# Fitting a helical minibinder to an HxlR family regulator

How could a small protein cover a greasy surface with charges scattered around it? That was the problem posed by this site on a DNA-binding HxlR family transcriptional regulator from Actinokineospora auranticolor. Its mostly helical surface mixed leucines, valines and alanines with lysine, arginine and aspartate, so a partner had to bury hydrocarbon without stranding charged groups away from water.

The target sequence: MEEGTPDRPRYRSETDQVGAAQQLMGVLCPTRDVLGRIGDKWTVLVVTALDCDGTLRFTKLRARVGDISQKVLTQALRNLERDGLVARRVHPTVPVTVEYSLTDLGQSLAQVARVIGDWSCRHIDEIVAARAAYDTRVGDGPAGR

The starting binder, 71 residues long: GPMTRAEQLREAADEYEAIMRELQQGLADFRRDLAPRLSPEERARVEAEFDGAMLATFLAFVQRARRIFSQ

Structure prediction before any mutation:
Amino acid sequence: MEEGTPDRPRYRSETDQVGAAQQLMGVLCPTRDVLGRIGDKWTVLVVTALDCDGTLRFTKLRARVGDISQKVLTQALRNLERDGLVARRVHPTVPVTVEYSLTDLGQSLAQVARVIGDWSCRHIDEIVAARAAYDTRVGDGPAGR
Amino acid sequence: GPMTRAEQLREAADEYEAIMRELQQGLADFRRDLAPRLSPEERARVEAEFDGAMLATFLAFVQRARRIFSQ
């Protein structure tokens, strides 16, 4: 197998997904590079709207996102399609219907934020109840008041 | 009255953009002023903290947008 220093991942081979430790700064998990490509505020809103609503036509998507110009939305959708996050479908209706949806990759990106939101919604009442029980014990002391 | 959904989205998007700009500027300042005096490991740790903050900011914005869209 690939080898490397003790303090960093091994080099590329059939098991090599991670390089040297200095590569962890941006090569193996290029968070800044990814956010630079898809982290623009309009791109985030477009992906999130498609995640929440599913497949939308251009005018519905624009209305959903809000104060976005037609030019900016067109560019955002083109960039998202080029990056493989959005699929564009053209239907041969009269008039022609164009719809946008998230690809599997786009859905996986959107799922990261859903995990945190879903957990919070599912468990917020438990957290509140636990806090109240703690505050009652601490506020009452050992014998209560 | 209460903010419309569009106004909430605009406020959230503008706040997100401002925070990301501040983080990007902070990273640039770090690279210029402090990083040359640090070991590679020290530089990597600080840059990873910036990456984490940017990711958290991005995820928080997505969550806020989802809540607004669900109204």
């Amino acid at each position: 197998m690939e080898e490397g220093t003790p303090d960093r991942p091994r080099y590329r081979s059939e098991t090599d997904q991670v390089g040297a430790a200095q590569q962890l700064m941006g090569v193996l998990c290029p968070t800044r590079d990814v956010l630079g490509r898809i982290g623009d505020k309009w791109t985030v809103l477009v992906v999130t709207a498609l995640d929440c609503d599913g497949t939308l036509r251009f005018t519905k998507l624009r209305a959903r996102v809000g104060d976005i110009s037609q030019k900016v939305l067109t560019q955002a959708l083109r960039n998202l399609e080029r990056d493989g996050l959005v699929a564009r479908r053209v239907h041969p209706t009269v008039p022609v219907t164009v719809e946008y949806s998230l690809t599997d990759l786009g859905q996986s990106l959107a799922q990261v934020a859903r995990v945190i939101g879903d957990w919070s919604c599912r468990h917020i009442d438990e957290i509140v109840a636990a806090r109240a029980a703690y505050d009652t014990r601490v506020g009452d002391g050992p014998a209560g008041r | 009255g209460p903010m419309t959904r569009a106004e909430q989205l605009r406020e959230a998007a503008d706040e997100y953009e401002a925070i990301m700009r501040e983080l990007q500027q902070g990273l640039a300042d770090f690279r210029r002023d402090l990083a040359p005096r640090l070991s590679p490991e020290e530089r990597a740790r600080v840059e990873a903290e910036f990456d984490g903050a940017m990711l958290a900011t991005f995820l928080a914005f997505v969550q806020r947008a989802r809540r607004i869209f669900s109204q």

All structures and outcomes here were computed, and no experiment supports these estimates of interface quality.

The binder's first helix gathered Ala13, Asp14, Tyr16 and Glu17 around the target's Lys41. Its second helix laid Phe58, Phe61 and Phe69 along a largely nonpolar strip, while its Glu47 and Asp51 paired with the target's Arg32. Each mutant was compared with the template, meaning the best design up to that point. Swaps always refer to binder residues.

## F58I and Q63M

The first mutant, F58I with Q63M, was far inferior by the score. On the second helix, Phe58 had reached the target's Leu35, Gly39, Val44 and Leu109, whereas isoleucine kept only Leu35. Residue 63 moved from the target's Ile116 to Gly117, and the whole pose shifted. The shorter, branched side chain probably left the space around position 58 underfilled.

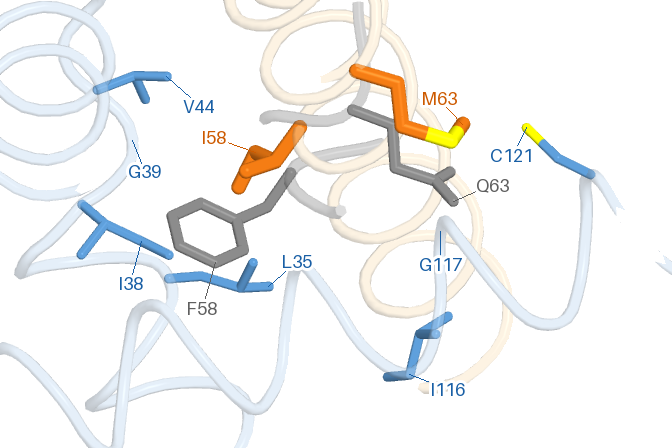
F58I and Q63M near the target's Leu35, Val44 and Gly117, with old side chains gray, new ones orange and target residues blue. Here and below, any dashes link polar atoms that lie close in one sampled model; a bond that most other predictions lack is treated as absent in the text.

## F58E and A65N

With F58E and A65N, predicted binding was sharply reduced, and no reliable complex emerged. Glutamate would have brought a charge into the oily surroundings of Phe58, a likely penalty. Asparagine also added bulk where Ala65 had rested against the target's Thr48.

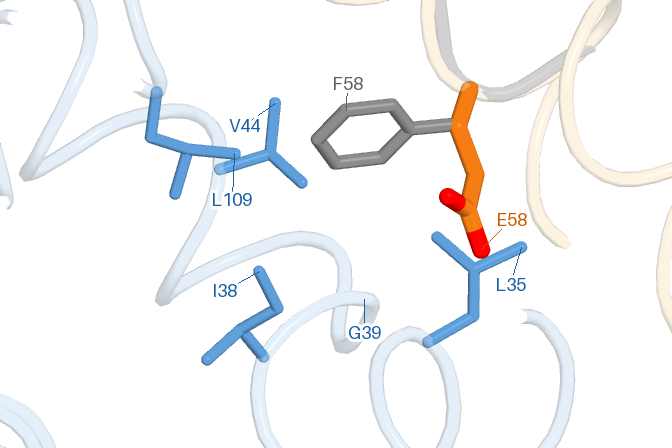
F58E, overlaid on the earlier pose, among the target's Leu35, Ile38, Val44 and Leu109.

## E17V and E47I

E17V and E47I together gave a much inferior score. Glu17, on the first helix, had formed a salt bridge with the target's Lys41, and Glu47, on the second, with its Arg32. Hydrocarbon could replace neither pairing, which may explain why the binder's position became uncertain.

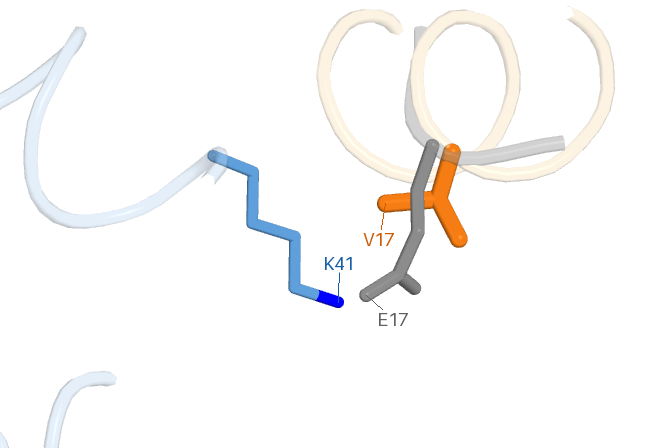
E17V beside the target's Lys41, superimposed on the earlier pose.

## R5W, R43L, D51P and Q63L

Predicted binding fell steeply for R5W, R43L, D51P and Q63L, leaving no trustworthy pose. Proline was a natural suspect, since it removed the bridge from binder Asp51 to target Arg32 and tends to break helices. But the swaps at Arg5, near the target's Arg64, and Gln63, against its Ile116, could also have mattered. Arg43 had made no lasting contact.

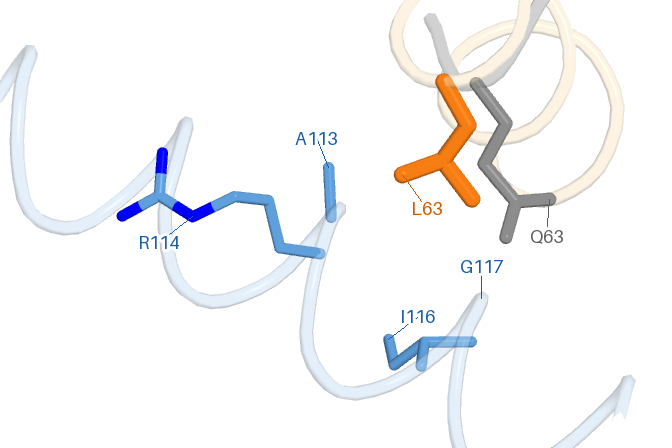
Q63L near the target's Ala113, Ile116 and Gly117.

## M54S, F58L, V62I and Q63M

The mutant carrying M54S, F58L, V62I and Q63M was also far inferior by the score. These second-helix positions had touched the target from Arg32 through Leu35 to Ala113 and Ile116. With no dependable structure, the cause stayed open, although shrinking both Met54 and Phe58 plausibly gave up too much nonpolar surface.

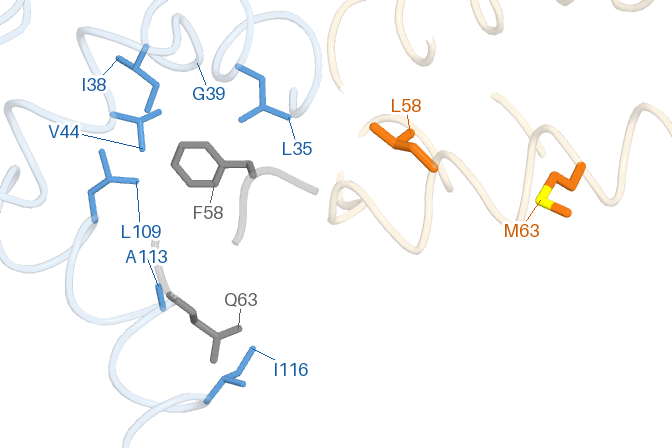
Q63M and F58L, placed on the earlier pose, with the target's Leu35, Leu109 and Ile116.

## F58W and Q63V

F58W with Q63V improved predicted binding and became the template. Tryptophan kept the target's Leu35 and Leu109, traded Gly39 and Val44 for Ile38, and hydrogen-bonded to the Ile38 backbone. Val63 settled against the target's Ala113. A broad ring with a hydrogen-bond donor seemed to suit this spot, though the credit could not be divided between the swaps.

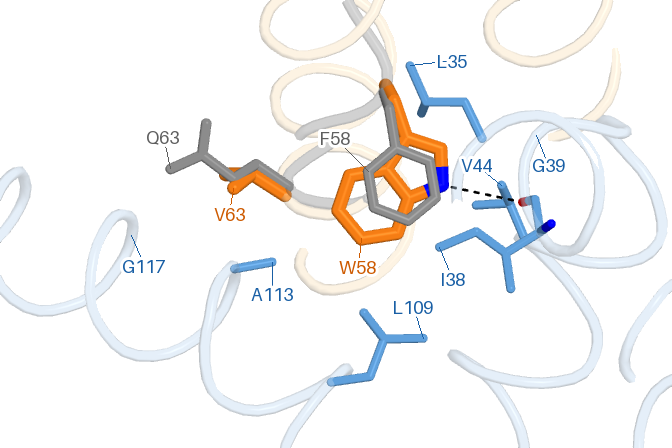
F58W and Q63V with the target's Leu35, Ile38, Leu109 and Ala113.

## Y16W and D51R

By the score, Y16W with D51R was greatly inferior, and its docking was unresolved. Tyr16, on the first helix, had hydrogen-bonded to the backbone of the target's Gly39, a geometry tryptophan would struggle to copy. Arginine at binder position 51 would have faced the target's Arg32, exchanging attraction for repulsion.

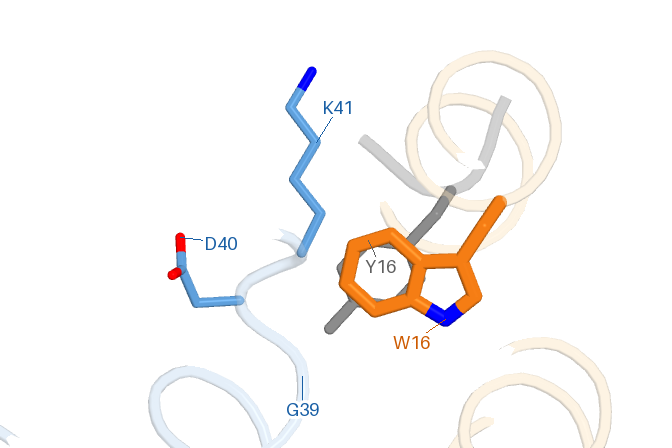
Y16W near the target's Gly39, Asp40 and Lys41.

## R5K, A65H, R66F and F69Y

R5K, A65H, R66F and F69Y reduced predicted binding by a wide margin, with no credible arrangement of the chains. R5K preserved its charge, but the other swaps remade the end of the second helix. Arg66 could no longer bridge to the target's Asp51, histidine may have crowded its Thr48, and residue 69 brought a hydroxyl toward its Leu45 and Ala49.

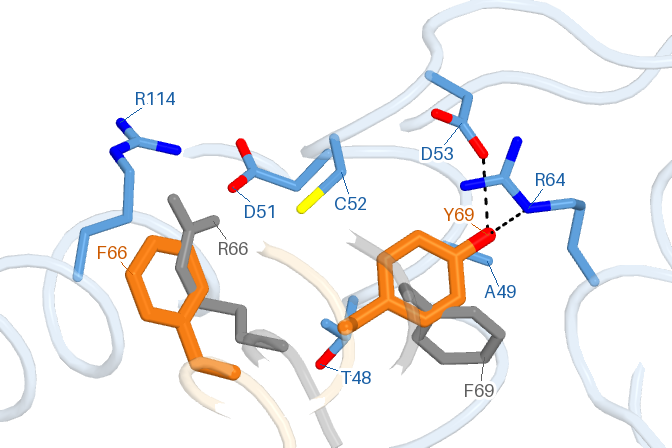
F69Y and R66F near the target's Thr48, Asp51, Cys52 and Arg64.

## R5Q and V62S

The R5Q and V62S mutant was superior by the score and took over as the template. Near the binder's amino terminus, Arg5 had sat close to the target's equally positive Arg64, and neutral glutamine formed a hydrogen bond there instead. Ser62 only grazed the target's Val44 and Ala113, which valine had pressed against. Relief of repulsion was the more obvious explanation, but neither swap was tested alone.

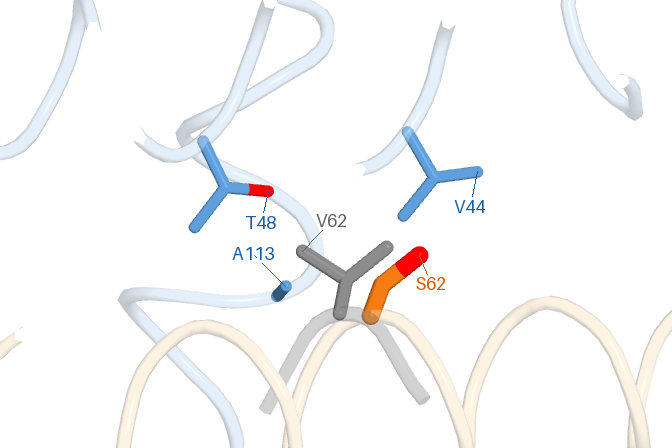
V62S beside the target's Val44, Thr48 and Ala113.

## M54Y and V63F

Predicted binding was reduced by M54Y with V63F. Residue 54 merely brushed the target's Leu35 both before and after. Val63 had nestled against the target's Ala113 and Ile116, but phenylalanine lay over Gly117 instead, suggesting that the ring fitted the original spot poorly.

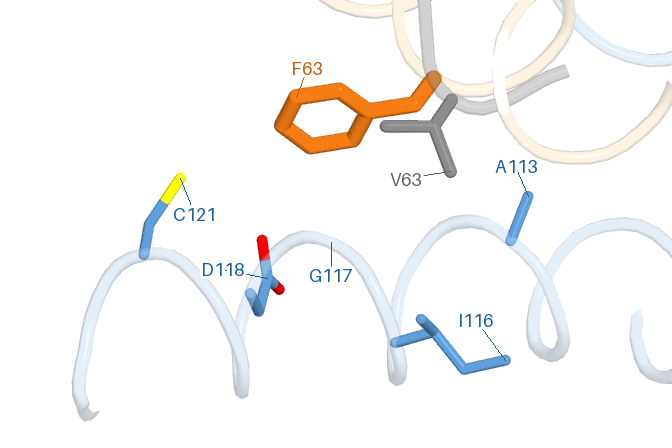
V63F near the target's Ala113, Ile116 and Gly117.

## Q24R, S62T, V63N and F69L

Q24R, S62T, V63N and F69L proved inferior by the score. Residue 24 stayed clear of the target, while Thr62 touched the target's Ala113 and Asn63 hydrogen-bonded to its backbone. Against those gains, Leu69 missed the target's Leu45 and Cys52, residue 63 left Ile116, and Trp58 lost its hydrogen bond. The losses apparently weighed more.

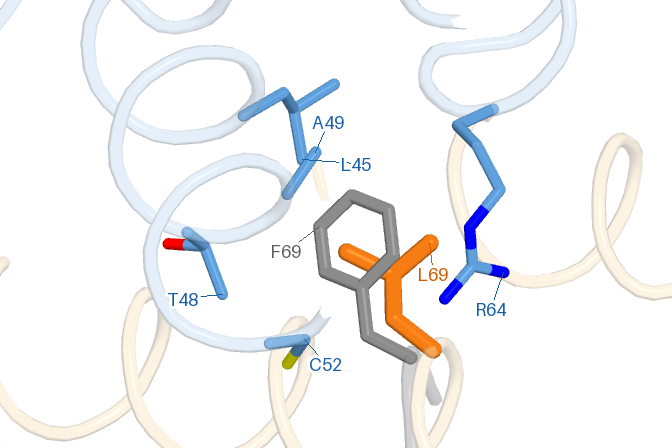
F69L among the target's Leu45, Thr48, Ala49, Cys52 and Arg64.

## R31Q and F61V

For R31Q with F61V, the reduction in predicted binding was large. Glutamine removed a positive charge near the target's Arg32, which should have helped. However, Phe61 had spanned the target's Lys41, Val44 and Leu45 from the second helix, and valine reached only Val44. Losing that ring was the likelier cause.

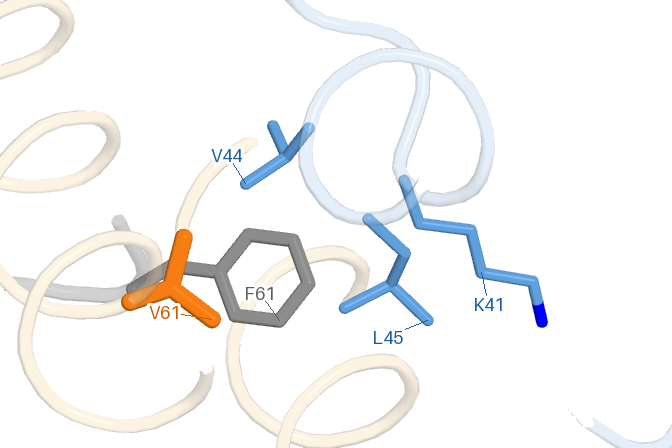
F61V with the target's Lys41, Val44 and Leu45.

## L9F and F69R

L9F with F69R scored as far inferior and yielded no convincing complex. Leu9, on the first helix, had skimmed the target's Leu45, Arg64 and Val65, so a ring there might have been crowded. Arginine at position 69 would have replaced a well-seated aromatic group with a positive charge next to the target's Arg64.

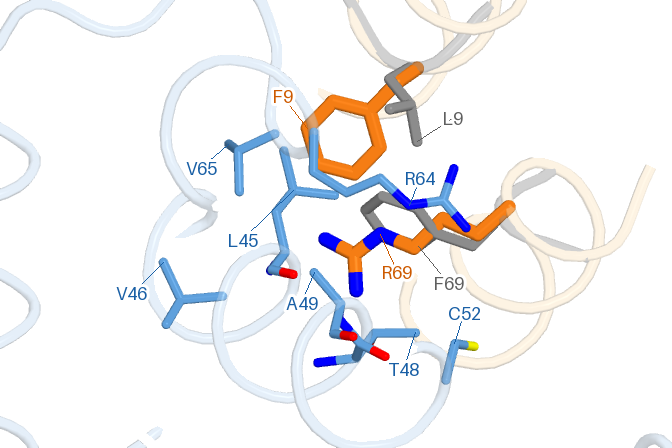
F69R and L9F, overlaid on the earlier pose, near the target's Leu45, Arg64 and Val65.

## L9F and R10F

Pairing L9F with R10F strongly reduced predicted binding too. The binder's Arg10 had formed a salt bridge with Asp67 in a target loop, which phenylalanine could not do. Without a reliable pose, that loss could not be separated from the added bulk at position 9.

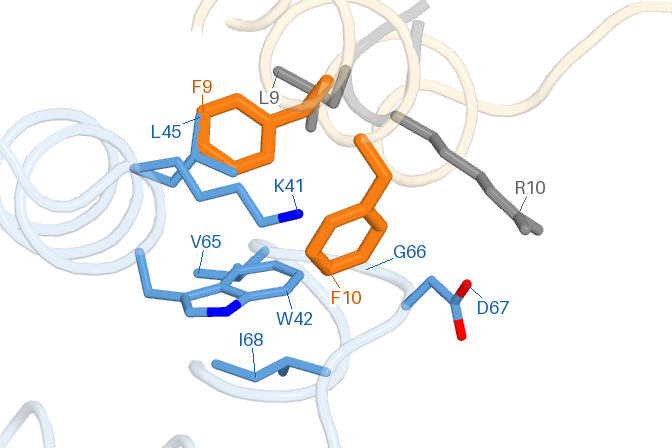
L9F and R10F, superimposed on the earlier pose, near the target's Leu45, Val65 and Asp67.

## L9F, R10W, E17M and R66K

A much inferior score followed L9F, R10W, E17M and R66K, and the binder's placement was again uncertain. Lys66 kept the positive charge that had paired with the target's Asp51. The first helix, though, gave up the charges that bridged to the target's Asp67 and Lys41, which probably cost more.

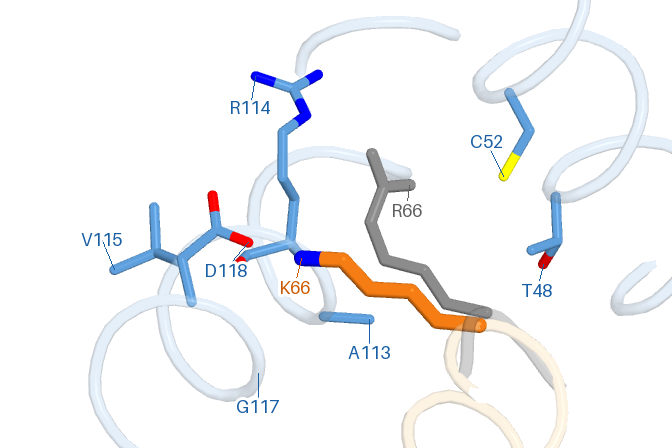
R66K, placed on the earlier pose, near the target's Thr48, Arg114 and Asp118.

## A6G, L34V, D51V and S70R

Predicted binding improved with A6G, L34V, D51V and S70R, and this mutant became the template. Residues 6 and 34 made no stable target contact. Val51 gave up the salt bridge to the target's Arg32 but lay against Met25, Leu28 and Arg32 itself, while the binder's Arg70 met the target's Cys52.

The binder's Glu41 and Ala44 now reached the target's Ala21, and Trp58 gained Val112 while losing its hydrogen bond. A more extended nonpolar interface may have outweighed the lost polar contacts, though no single swap could be credited.

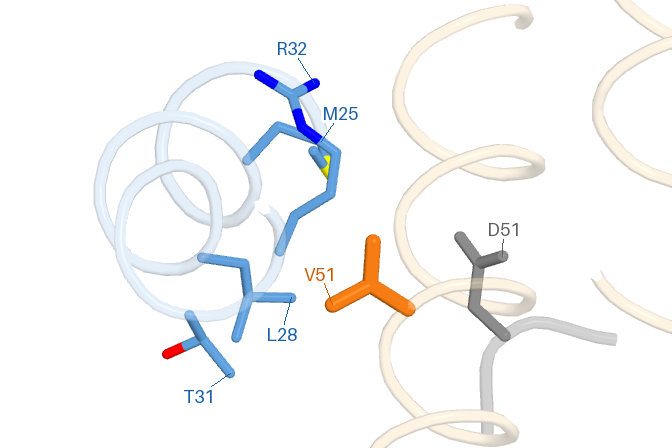
D51V with the target's Met25, Leu28, Thr31 and Arg32.

## E17P, E41G, V63Y and R66Q

The mutant with E17P, E41G, V63Y and R66Q was inferior by the score. Tyr63 spread across the target's Arg114, Gly117, Asp118 and Cys121, hydrogen-bonding to Asp118. Yet Pro17 lost the salt bridge to the target's Lys41, and Gln66 lost the template's bridge to Asp118. Glycine also erased the hydrogen bonds from binder Glu41 to the target backbone at Ala20, Ala21 and Gln22. The new ring seemingly could not repay all that.

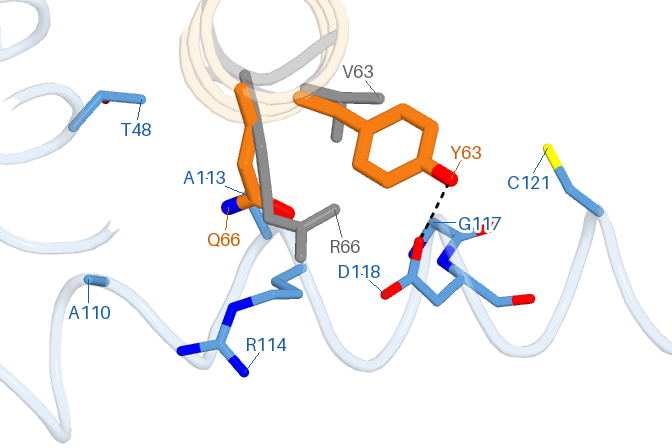
R66Q and V63Y near the target's Arg114, Gly117, Asp118 and Cys121.

## R10N and A65H

R10N with A65H greatly reduced predicted binding, and no pose could be trusted. Short, neutral asparagine could not sustain the salt bridge to the target's Asp67. The binder's Ala65 had only lightly touched the target's Leu45 and Thr48, but that gap may have been too narrow for histidine.

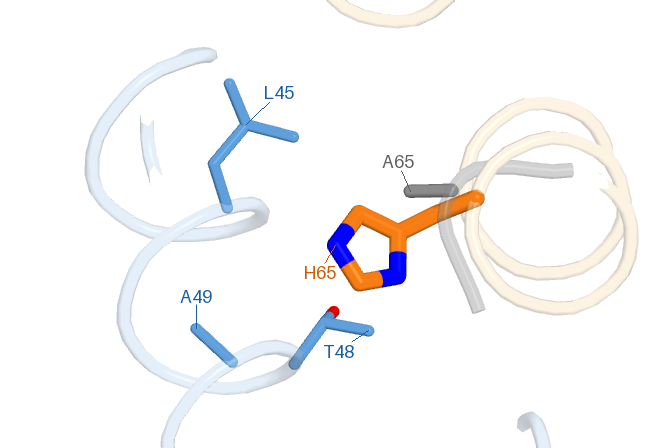
A65H, overlaid on the earlier pose, beside the target's Leu45, Thr48 and Ala49.

## Q5T, E41D, A48L and F69L

Q5T, E41D, A48L and F69L gave an inferior score. The binder's Leu48 added contact with the target's Ala21, but the other side chains became smaller. Thr5 lost the hydrogen bond to the target's Arg64, Asp41 kept its backbone bond only to Gln22, and Leu69 again missed Leu45 and Cys52. Insufficient reach was a plausible common cause.

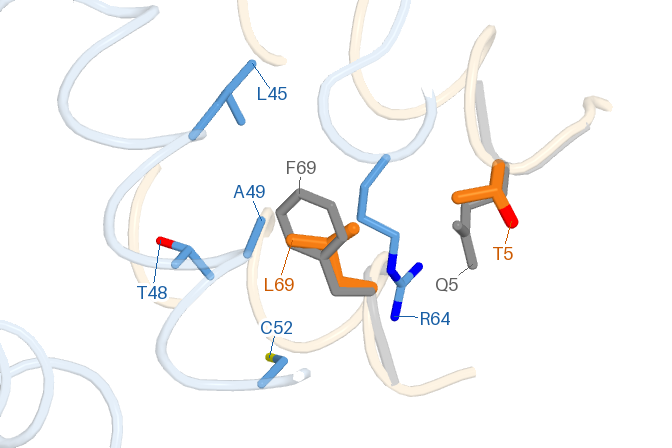
F69L and Q5T near the target's Leu45, Cys52 and Arg64.

## What this target wants from a binder

The best design overall was the mutant that added A6G, L34V, D51V and S70R to the earlier F58W, Q63V, R5Q and V62S. It was far superior to the start by the score, and its interface was predicted with confidence.

The final sequence: GPMTQGEQLREAADEYEAIMRELQQGLADFRRDVAPRLSPEERARVEAEFVGAMLATWLAFSVRARRIFRQ

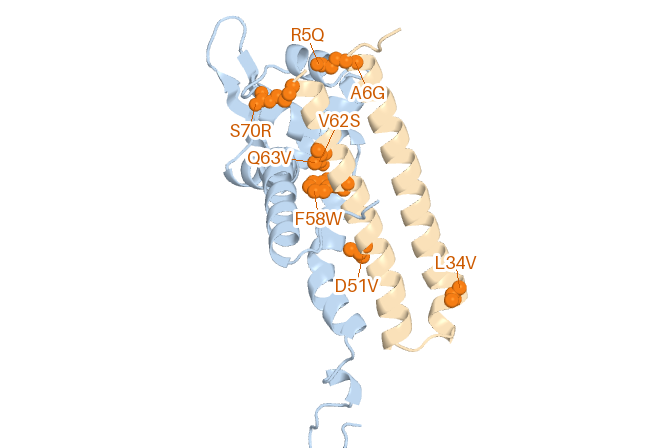
The final complex, with the target pale blue, the binder pale orange and side chains that differ from the start as orange spheres.

Because the swaps came in groups, the lessons were inferences. The predictions favored large aromatic residues along the binder's second helix: Trp58 against the target's Leu35, Ile38 and Leu109, Phe61 over its Val44 and Leu45, and Phe69 between its Leu45 and Cys52. Compact valines suited binder position 51, by the target's Met25 and Leu28, and position 63, by its Ala113.

Around that core, the predictions favored polar partners with enough reach. The binder's Arg10 and Arg66 met the target's Asp67 and Asp118, while its Asp14 and Glu17 met Lys41. Its Tyr16 and Glu41 bonded to the target's backbone, and neutral Gln5 to the target's Arg64.

The computed outcomes argued against smaller or charged replacements for the aromatic anchors, added bulk at binder positions 9 and 65, proline within the helices, and new positive charges facing the target's arginines. Giving up a salt bridge went with improvement only at binder position 51, where valine found a nonpolar patch to cover instead.